The target was a PAAR domain-containing protein: MPAPIRLGDPTTGGGRVISARLGNFATIDGKPVVVRGDRANCQRHHGIFAFLEADDSSTFDDLGIVLQGHRLACGCHALSTLGASFDVTPTAPHAGGVAVAACGRPAV

The starting antibody Fv, numbered sequentially along each chain, was: VH: EVQLVQSGAEVKKPGSSVKVSCKASGYTFTDYFMHWVRQAPGQGLEWIGYIYPEDDIPKYAQKFQGRVTLTSDKSTSTAYMELSSLRSEDTAVYYCARDEYGPSLEDVWGQGTTVTVSS VL: DIQMTQSPSSLSASVGDRVTITCRASEHIRLALSWYQQKPGKVPKLLIYNAKRLQEGVPSRFSGSGSGTDFTLTISSLQPEDVATYYCQHDDGESVTFGQGTRLEIK

All structures and effects on binding were computed estimates, and none was tested by experiment.

The first variant carried heavy p.Tyr52Asn, and with it in place the target was predicted to be engaged far worse than by the starting design. Heavy Tyr52, in CDR-H2, had rested against target Ile18 and Ile48, whereas the variant could not be placed reliably on the target. A small polar amide was probably a poor substitute for a ring over these aliphatic side chains. The starting design remained the running best.

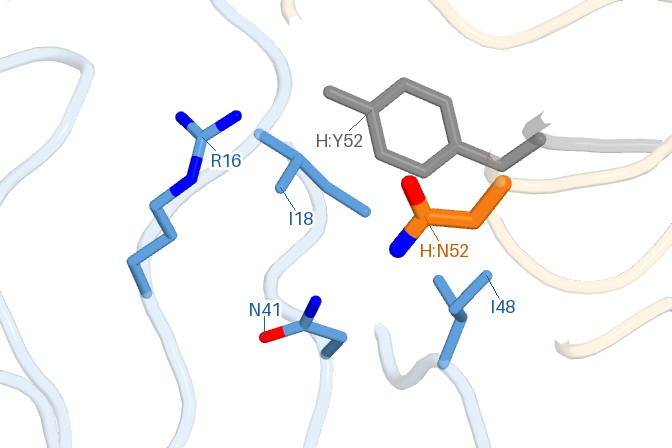
Heavy p.Tyr52Asn is shown with the old side chain in gray, the new one in orange and target Arg16, Ile18, Asn41 and Ile48 in blue. Each close-up shows one of several predicted models, with close polar atoms joined by dashes; only those that persist from model to model count as bonds in the text.

Light p.Gly93Val, in CDR-L3, greatly weakened predicted binding and was dropped. The glycine backbone had made a hydrogen bond to target Arg39, and no trustworthy complex emerged with valine. Valine branches right beside the backbone, which may have disfavored the loop shape behind that bond.

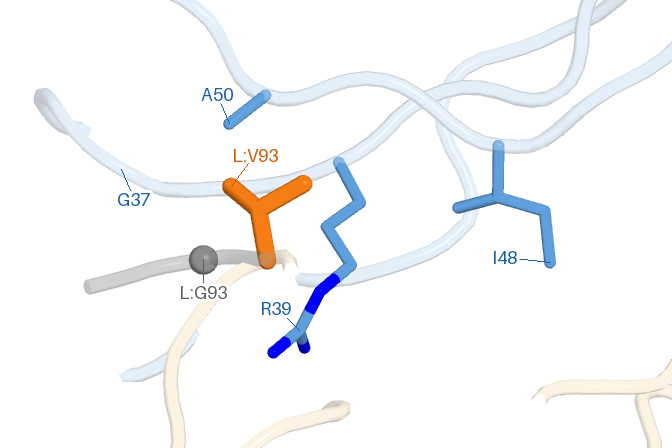
Light p.Gly93Val is shown with target Gly37, Arg39, Ile48 and Ala50.

There was reason to expect that heavy p.Tyr52Phe together with light p.Leu31Phe made binding stronger. Heavy Phe52 kept a ring against target Ile18, though no longer against Ile48. In CDR-L1, light Leu31 had only grazed target Leu63, while the phenylalanine lay against target Arg36 and Gly37. CDR-H3 also gained packing on target Arg21, Gly23 and Arg39, and heavy Tyr50 lost its packing on that last residue. The broader side chain at light 31 plausibly covered surface that leucine had missed, but neither change was tried alone. This variant became the running best.

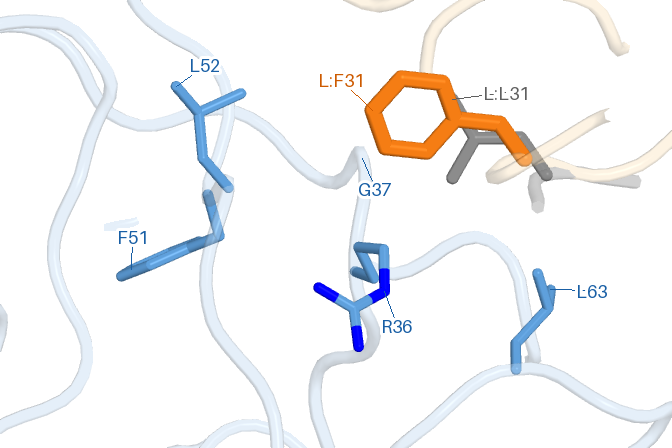
Light p.Leu31Phe is shown with target Arg36, Gly37, Phe51, Leu52 and Leu63.

With heavy p.Tyr32Met, heavy p.Phe52His and light p.Asn50Glu, the binder was predicted to grip the target far worse than the running best. Heavy Tyr32 had made no lasting contact, heavy Phe52 had covered target Ile18, and light Asn50 had hydrogen-bonded to target Asp61. The variant had no dependable bound structure. A glutamate near that aspartate and a more polar ring on the isoleucine were both possible causes, and none of the changes was kept.

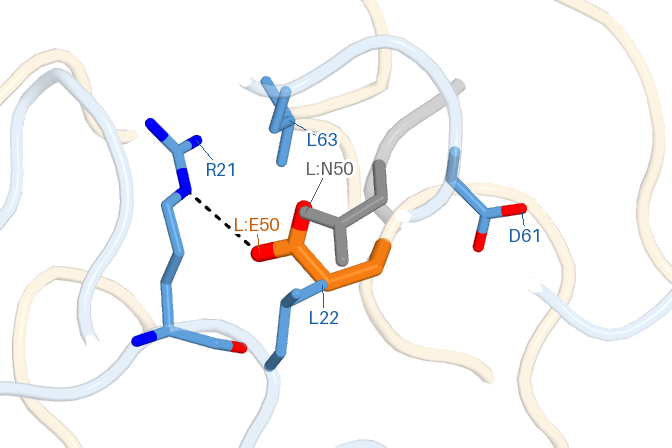
Light p.Asn50Glu is shown with target Arg21, Leu22, Asp61 and Leu63.

With heavy p.Glu100Asp and heavy p.Ser104Thr in CDR-H3, modeled engagement of the target was far poorer, and the running best stood. Heavy Glu100 had lacked a steady partner, and heavy Ser104 had merely brushed target Arg21. Those contacts did not explain why such conservative changes left the binder's placement uncertain.

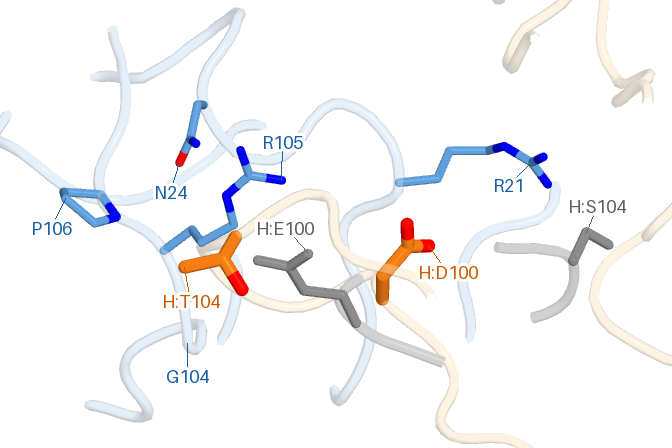
Heavy p.Ser104Thr and p.Glu100Asp are laid onto the earlier design's pose, with target Arg21, Asn24, Gly104, Arg105 and Pro106.

Light p.Lys52Arg, in CDR-L2, sharply weakened computed binding and was set aside. The lysine had no persistent contact in the running best, and arginine preserved its charge, yet no convincing complex was obtained. Here too the contacts offered no explanation.

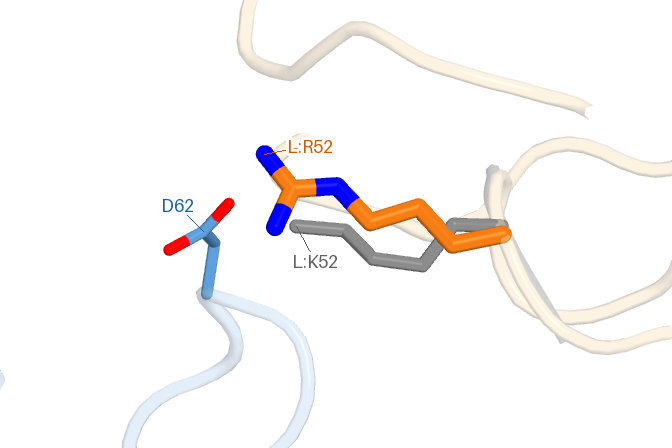
Light p.Lys52Arg is laid onto the earlier design's pose, with target Asp62.

Heavy p.Tyr101Phe, heavy p.Pro103Ala and light p.Gly93Trp together gave reason to expect stronger binding. The binder shifted on the target. Heavy Phe101 retained the backbone-to-backbone hydrogen bond with target Ala20 and the packing on Gly23, but traded the tyrosine's contacts with target Arg21 for Asn24 and Pro32. Heavy Pro103 had lain against target Arg39 and bonded through its backbone to Arg21, whereas the alanine simply leaned on Arg21.

Light Trp93 preserved the backbone bond to target Arg39 and added packing across Arg21, Gly37, Asp38 and Arg39. The position therefore had room for a large side chain, and a flat indole may have suited the arginines in a way that valine had not. Elsewhere, the backbones of heavy Thr30 and Gly102 gained bonds to target Arg16 and Arg39 respectively, and light Phe31 moved from target Arg36 to Asp61. All three changes entered the running best, with their separate contributions unknown.

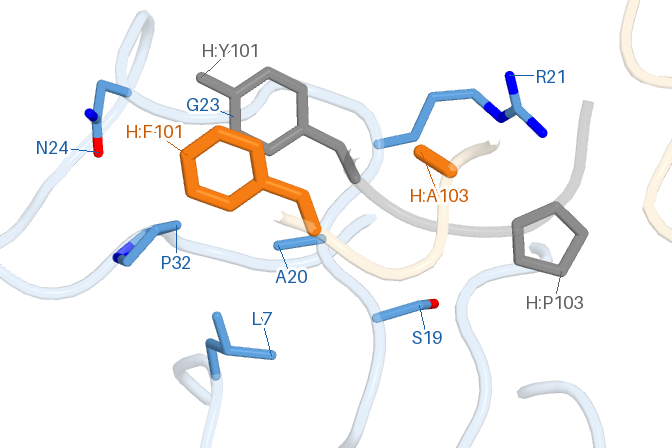
Heavy p.Tyr101Phe and p.Pro103Ala are shown with target Ala20, Arg21, Gly23, Asn24 and Pro32.

With heavy p.Phe101Val, light p.Arg30Val and light p.Asn50Trp, the expected grip was far worse, so none was retained. Heavy Phe101 had covered target Gly23, Asn24 and Pro32, while light Arg30 and Asn50 had hydrogen-bonded to the target backbone at Asp62 and Arg21 respectively. No clear binding arrangement emerged. Losing the ring, losing those polar side chains or adding bulk at light 50 could each have contributed.

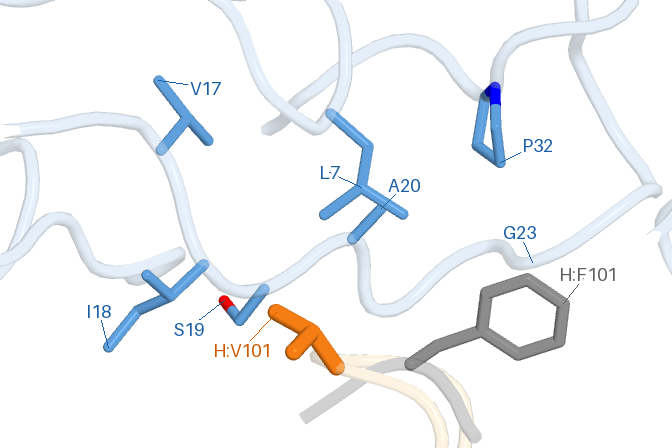
Heavy p.Phe101Val is shown with target Leu7, Ser19, Ala20, Gly23 and Pro32.

With light p.Ala32Phe in place in CDR-L1, the target was predicted to be engaged far better than by the running best. The alanine had scarcely reached target Arg21, whereas the phenylalanine pressed against both Arg21 and Leu63. Heavy Phe52 also gained contact with target Asn41, and heavy Gly102 lost its backbone bond to target Arg39. The ring probably filled an underused space, offering a flat face to the arginine and a nonpolar surface to the leucine. Made alone, this change could be credited with the gain, and it was carried forward.

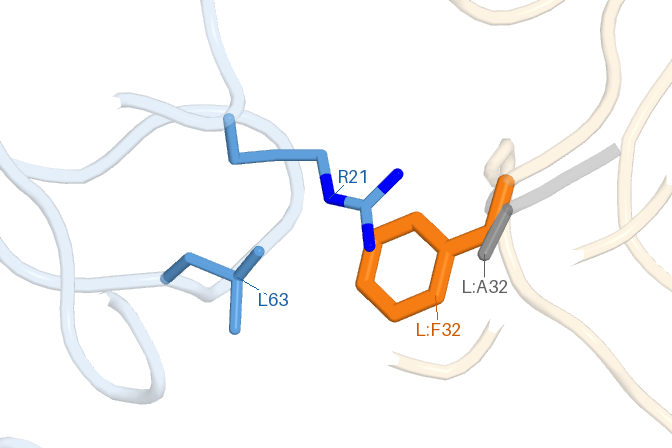
Light p.Ala32Phe is shown with target Arg21 and Leu63.

Combining heavy p.Gly102Glu, light p.Phe31Tyr and light p.Arg53Lys greatly weakened predicted binding, and the variant was discarded. Heavy Gly102 had skimmed target Ile18, Ser19 and Arg39, light Phe31 had nestled against target Arg21, Asp61 and Leu63, and light Arg53 had lain on target Phe25. The new complex was too uncertain to interpret. Crowding at the former glycine, a poorly accommodated hydroxyl and the loss of a guanidinium beside an aromatic ring were all possible causes.

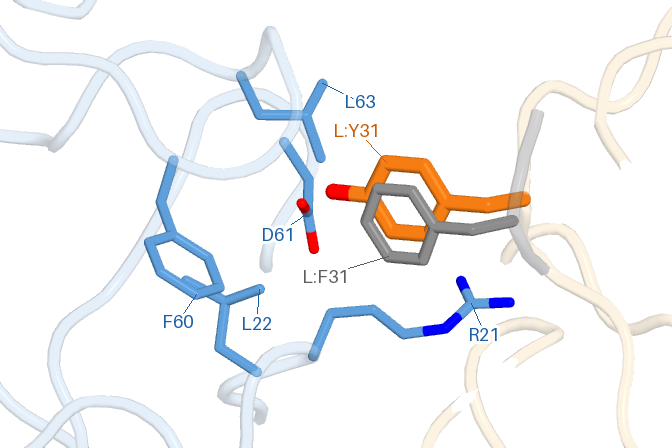
Light p.Phe31Tyr is shown with target Arg21, Leu22, Phe60, Asp61 and Leu63.

There was reason to expect that heavy p.Phe101Asn made binding weaker. The phenylalanine's packing on target Gly23, Asn24 and Pro32 and its backbone bond with Ala20 gave way to glancing contact with Ser19 and Ala20. Heavy Phe33 and Tyr50 also lost their hold on target Arg39, although light Asp91 gained a backbone bond to target Arg21. Since asparagine has the same backbone groups, the ring had probably helped seat the loop for hydrogen bonding. The running best kept heavy Phe101.

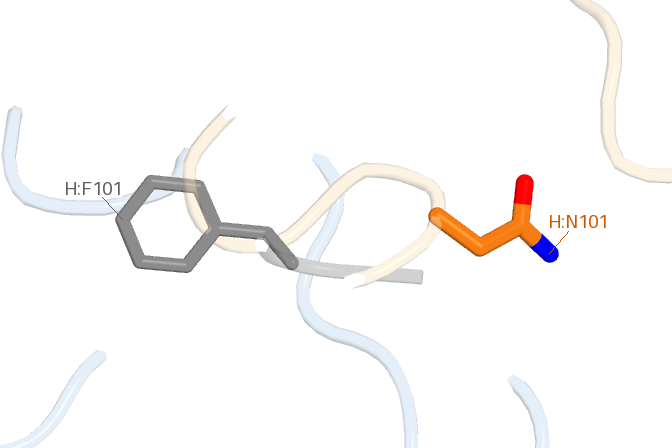
Heavy p.Phe101Asn is shown with the old binder laid onto the new pose and no target residue near enough to draw.

With heavy p.Tyr50Phe, heavy p.Gly102Leu and light p.Asn50Asp, the binder's computed grip was far worse. Heavy Tyr50 had hydrogen-bonded to target Arg39, light Asn50 had bonded to the backbone of target Arg21, and heavy Gly102 had made only faint contact. The variant removed the hydroxyl, swapped an amide for a charged acceptor and put bulk on the glycine. With no reliable placement, these possible costs could not be separated, and the running best was unchanged.

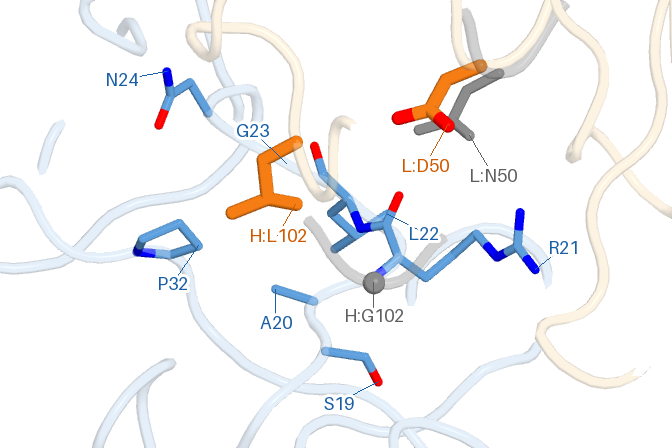
Heavy p.Gly102Leu and light p.Asn50Asp are laid onto the earlier design's pose, with target Ser19 through Asn24 and Pro32.

With heavy p.Phe52Trp and light p.Arg53Phe in place, predicted engagement fell far below that of the running best. Heavy Trp52 still met target Ile18 and Asn41 but exchanged Ile48 for Arg16, while light Phe53 rested on target Phe25 as the arginine had. Heavy Phe33 lost target Arg39 and Ile48, and heavy Asp55 lost its hydrogen bond to target Asn41. The larger indole may have unsettled its neighbors, though the light-chain change could have shared the blame. Neither was kept.

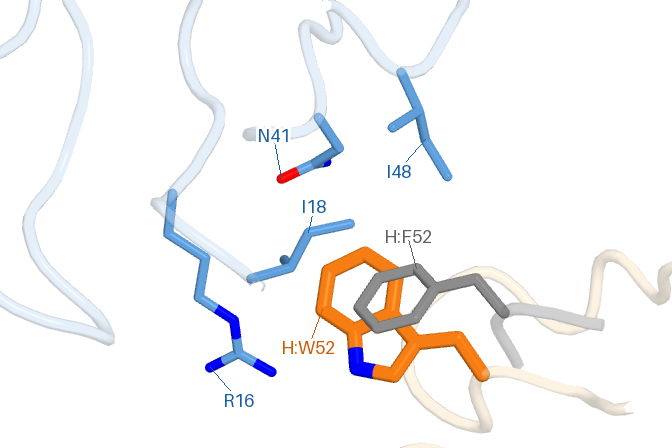
Heavy p.Phe52Trp is shown with target Arg16, Ile18, Asn41 and Ile48.

Heavy p.Phe33Ile, in CDR-H1, severely weakened modeled binding and was rejected. The phenylalanine had spanned target Ile18, Arg39 and Ile48, but isoleucine only just reached Ile18. Farther away, light Phe31 lost its packing on target Arg21, and light Asp91 exchanged its salt bridge with that arginine for a backbone hydrogen bond. Hydrophobicity alone was apparently insufficient without the ring's reach and shape.

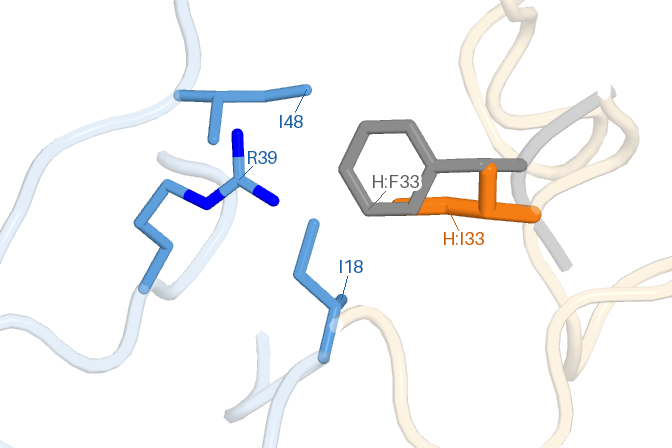
Heavy p.Phe33Ile is shown with target Ile18, Arg39 and Ile48.

There was reason to expect that light p.Glu56Leu and light p.Trp93Asp made binding much weaker. Light Glu56, in CDR-L2, had no stable partner, and the leucine only grazed target His94. Light Trp93 had covered target Arg21, Gly37, Asp38 and Arg39 and hydrogen-bonded to the last two, whereas the aspartate offered just a salt bridge with Arg21. Heavy Gly102 regained its backbone bond to target Arg39, but heavy Phe33, heavy Phe52 and light Phe31 each lost some packing. The charge pair probably could not replace the indole's broad surface, although neither change was tried alone. Both were dropped.

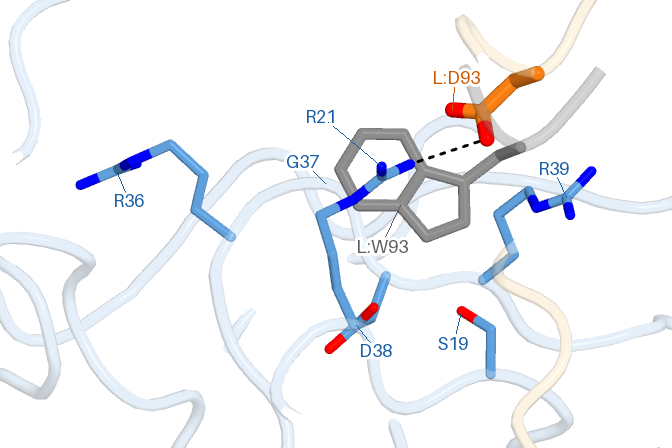
Light p.Trp93Asp is shown with target Ser19, Arg21, Arg36, Gly37, Asp38 and Arg39.

With heavy p.Phe33Gln, heavy p.Glu54Tyr and light p.Phe31Asn, the binder was predicted to grip the target far worse. In place of the rings' broad packing, heavy Gln33 retained only marginal contact with target Ile18, and light Asn31 with target Asp61. Heavy Glu54 had formed a salt bridge with target Arg16 and a hydrogen bond to Asn41, whereas the tyrosine just lay against Gly15 and Arg16. Lost packing and lost charge pairing may both have mattered, and the variant was not taken forward.

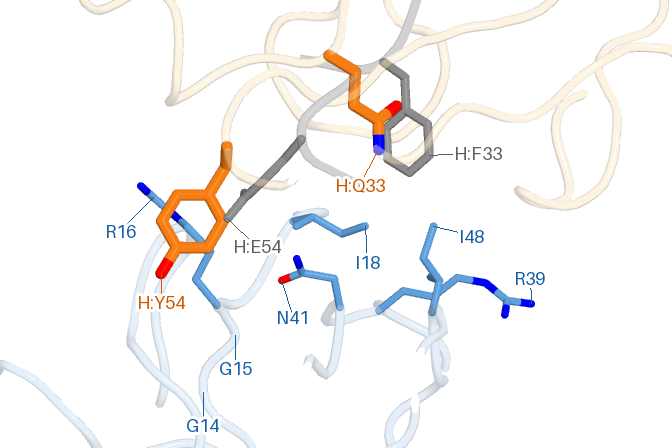
Heavy p.Glu54Tyr and p.Phe33Gln are shown with target Gly15, Arg16, Ile18, Arg39, Asn41 and Ile48.

The best design overall, predicted to bind far better than the start, combined heavy p.Tyr52Phe, p.Tyr101Phe and p.Pro103Ala with light p.Leu31Phe, p.Ala32Phe and p.Gly93Trp.

Its sequence was: VH: EVQLVQSGAEVKKPGSSVKVSCKASGYTFTDYFMHWVRQAPGQGLEWIGYIFPEDDIPKYAQKFQGRVTLTSDKSTSTAYMELSSLRSEDTAVYYCARDEFGASLEDVWGQGTTVTVSS VL: DIQMTQSPSSLSASVGDRVTITCRASEHIRFFLSWYQQKPGKVPKLLIYNAKRLQEGVPSRFSGSGSGTDFTLTISSLQPEDVATYYCQHDDWESVTFGQGTRLEIK

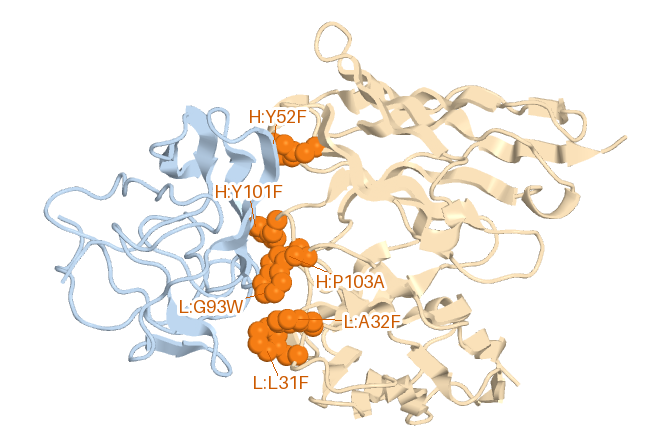
The whole final complex is shown with the target in pale blue, the binder in pale orange and the side chains that differ from the start as orange spheres.

The predictions favored aromatic rings over the target's arginines and nearby nonpolar residues. On the light chain, Phe31 and Phe32 covered target Arg21 and Leu63, and Trp93 spanned target Arg21 and Arg39. On the heavy chain, Phe33 and Phe52 shared target Ile18 and Ile48, while Phe101 lay on target Gly23, Asn24 and Pro32. Polar partners surrounded these rings: heavy Asp31 and Glu54 paired with target Arg16, light Asp91 with target Arg21, and light Glu94 and heavy Tyr50 with target Arg39.

Single changes argued against asparagine at heavy 52 or 101, isoleucine at heavy 33, valine at light 93 and, for no evident reason, arginine at light 52. Less certainly, because the changes came in groups, the predictions also favored keeping glycine at heavy 102, a neutral amide at light 50, and phenylalanine rather than histidine or tryptophan at heavy 52.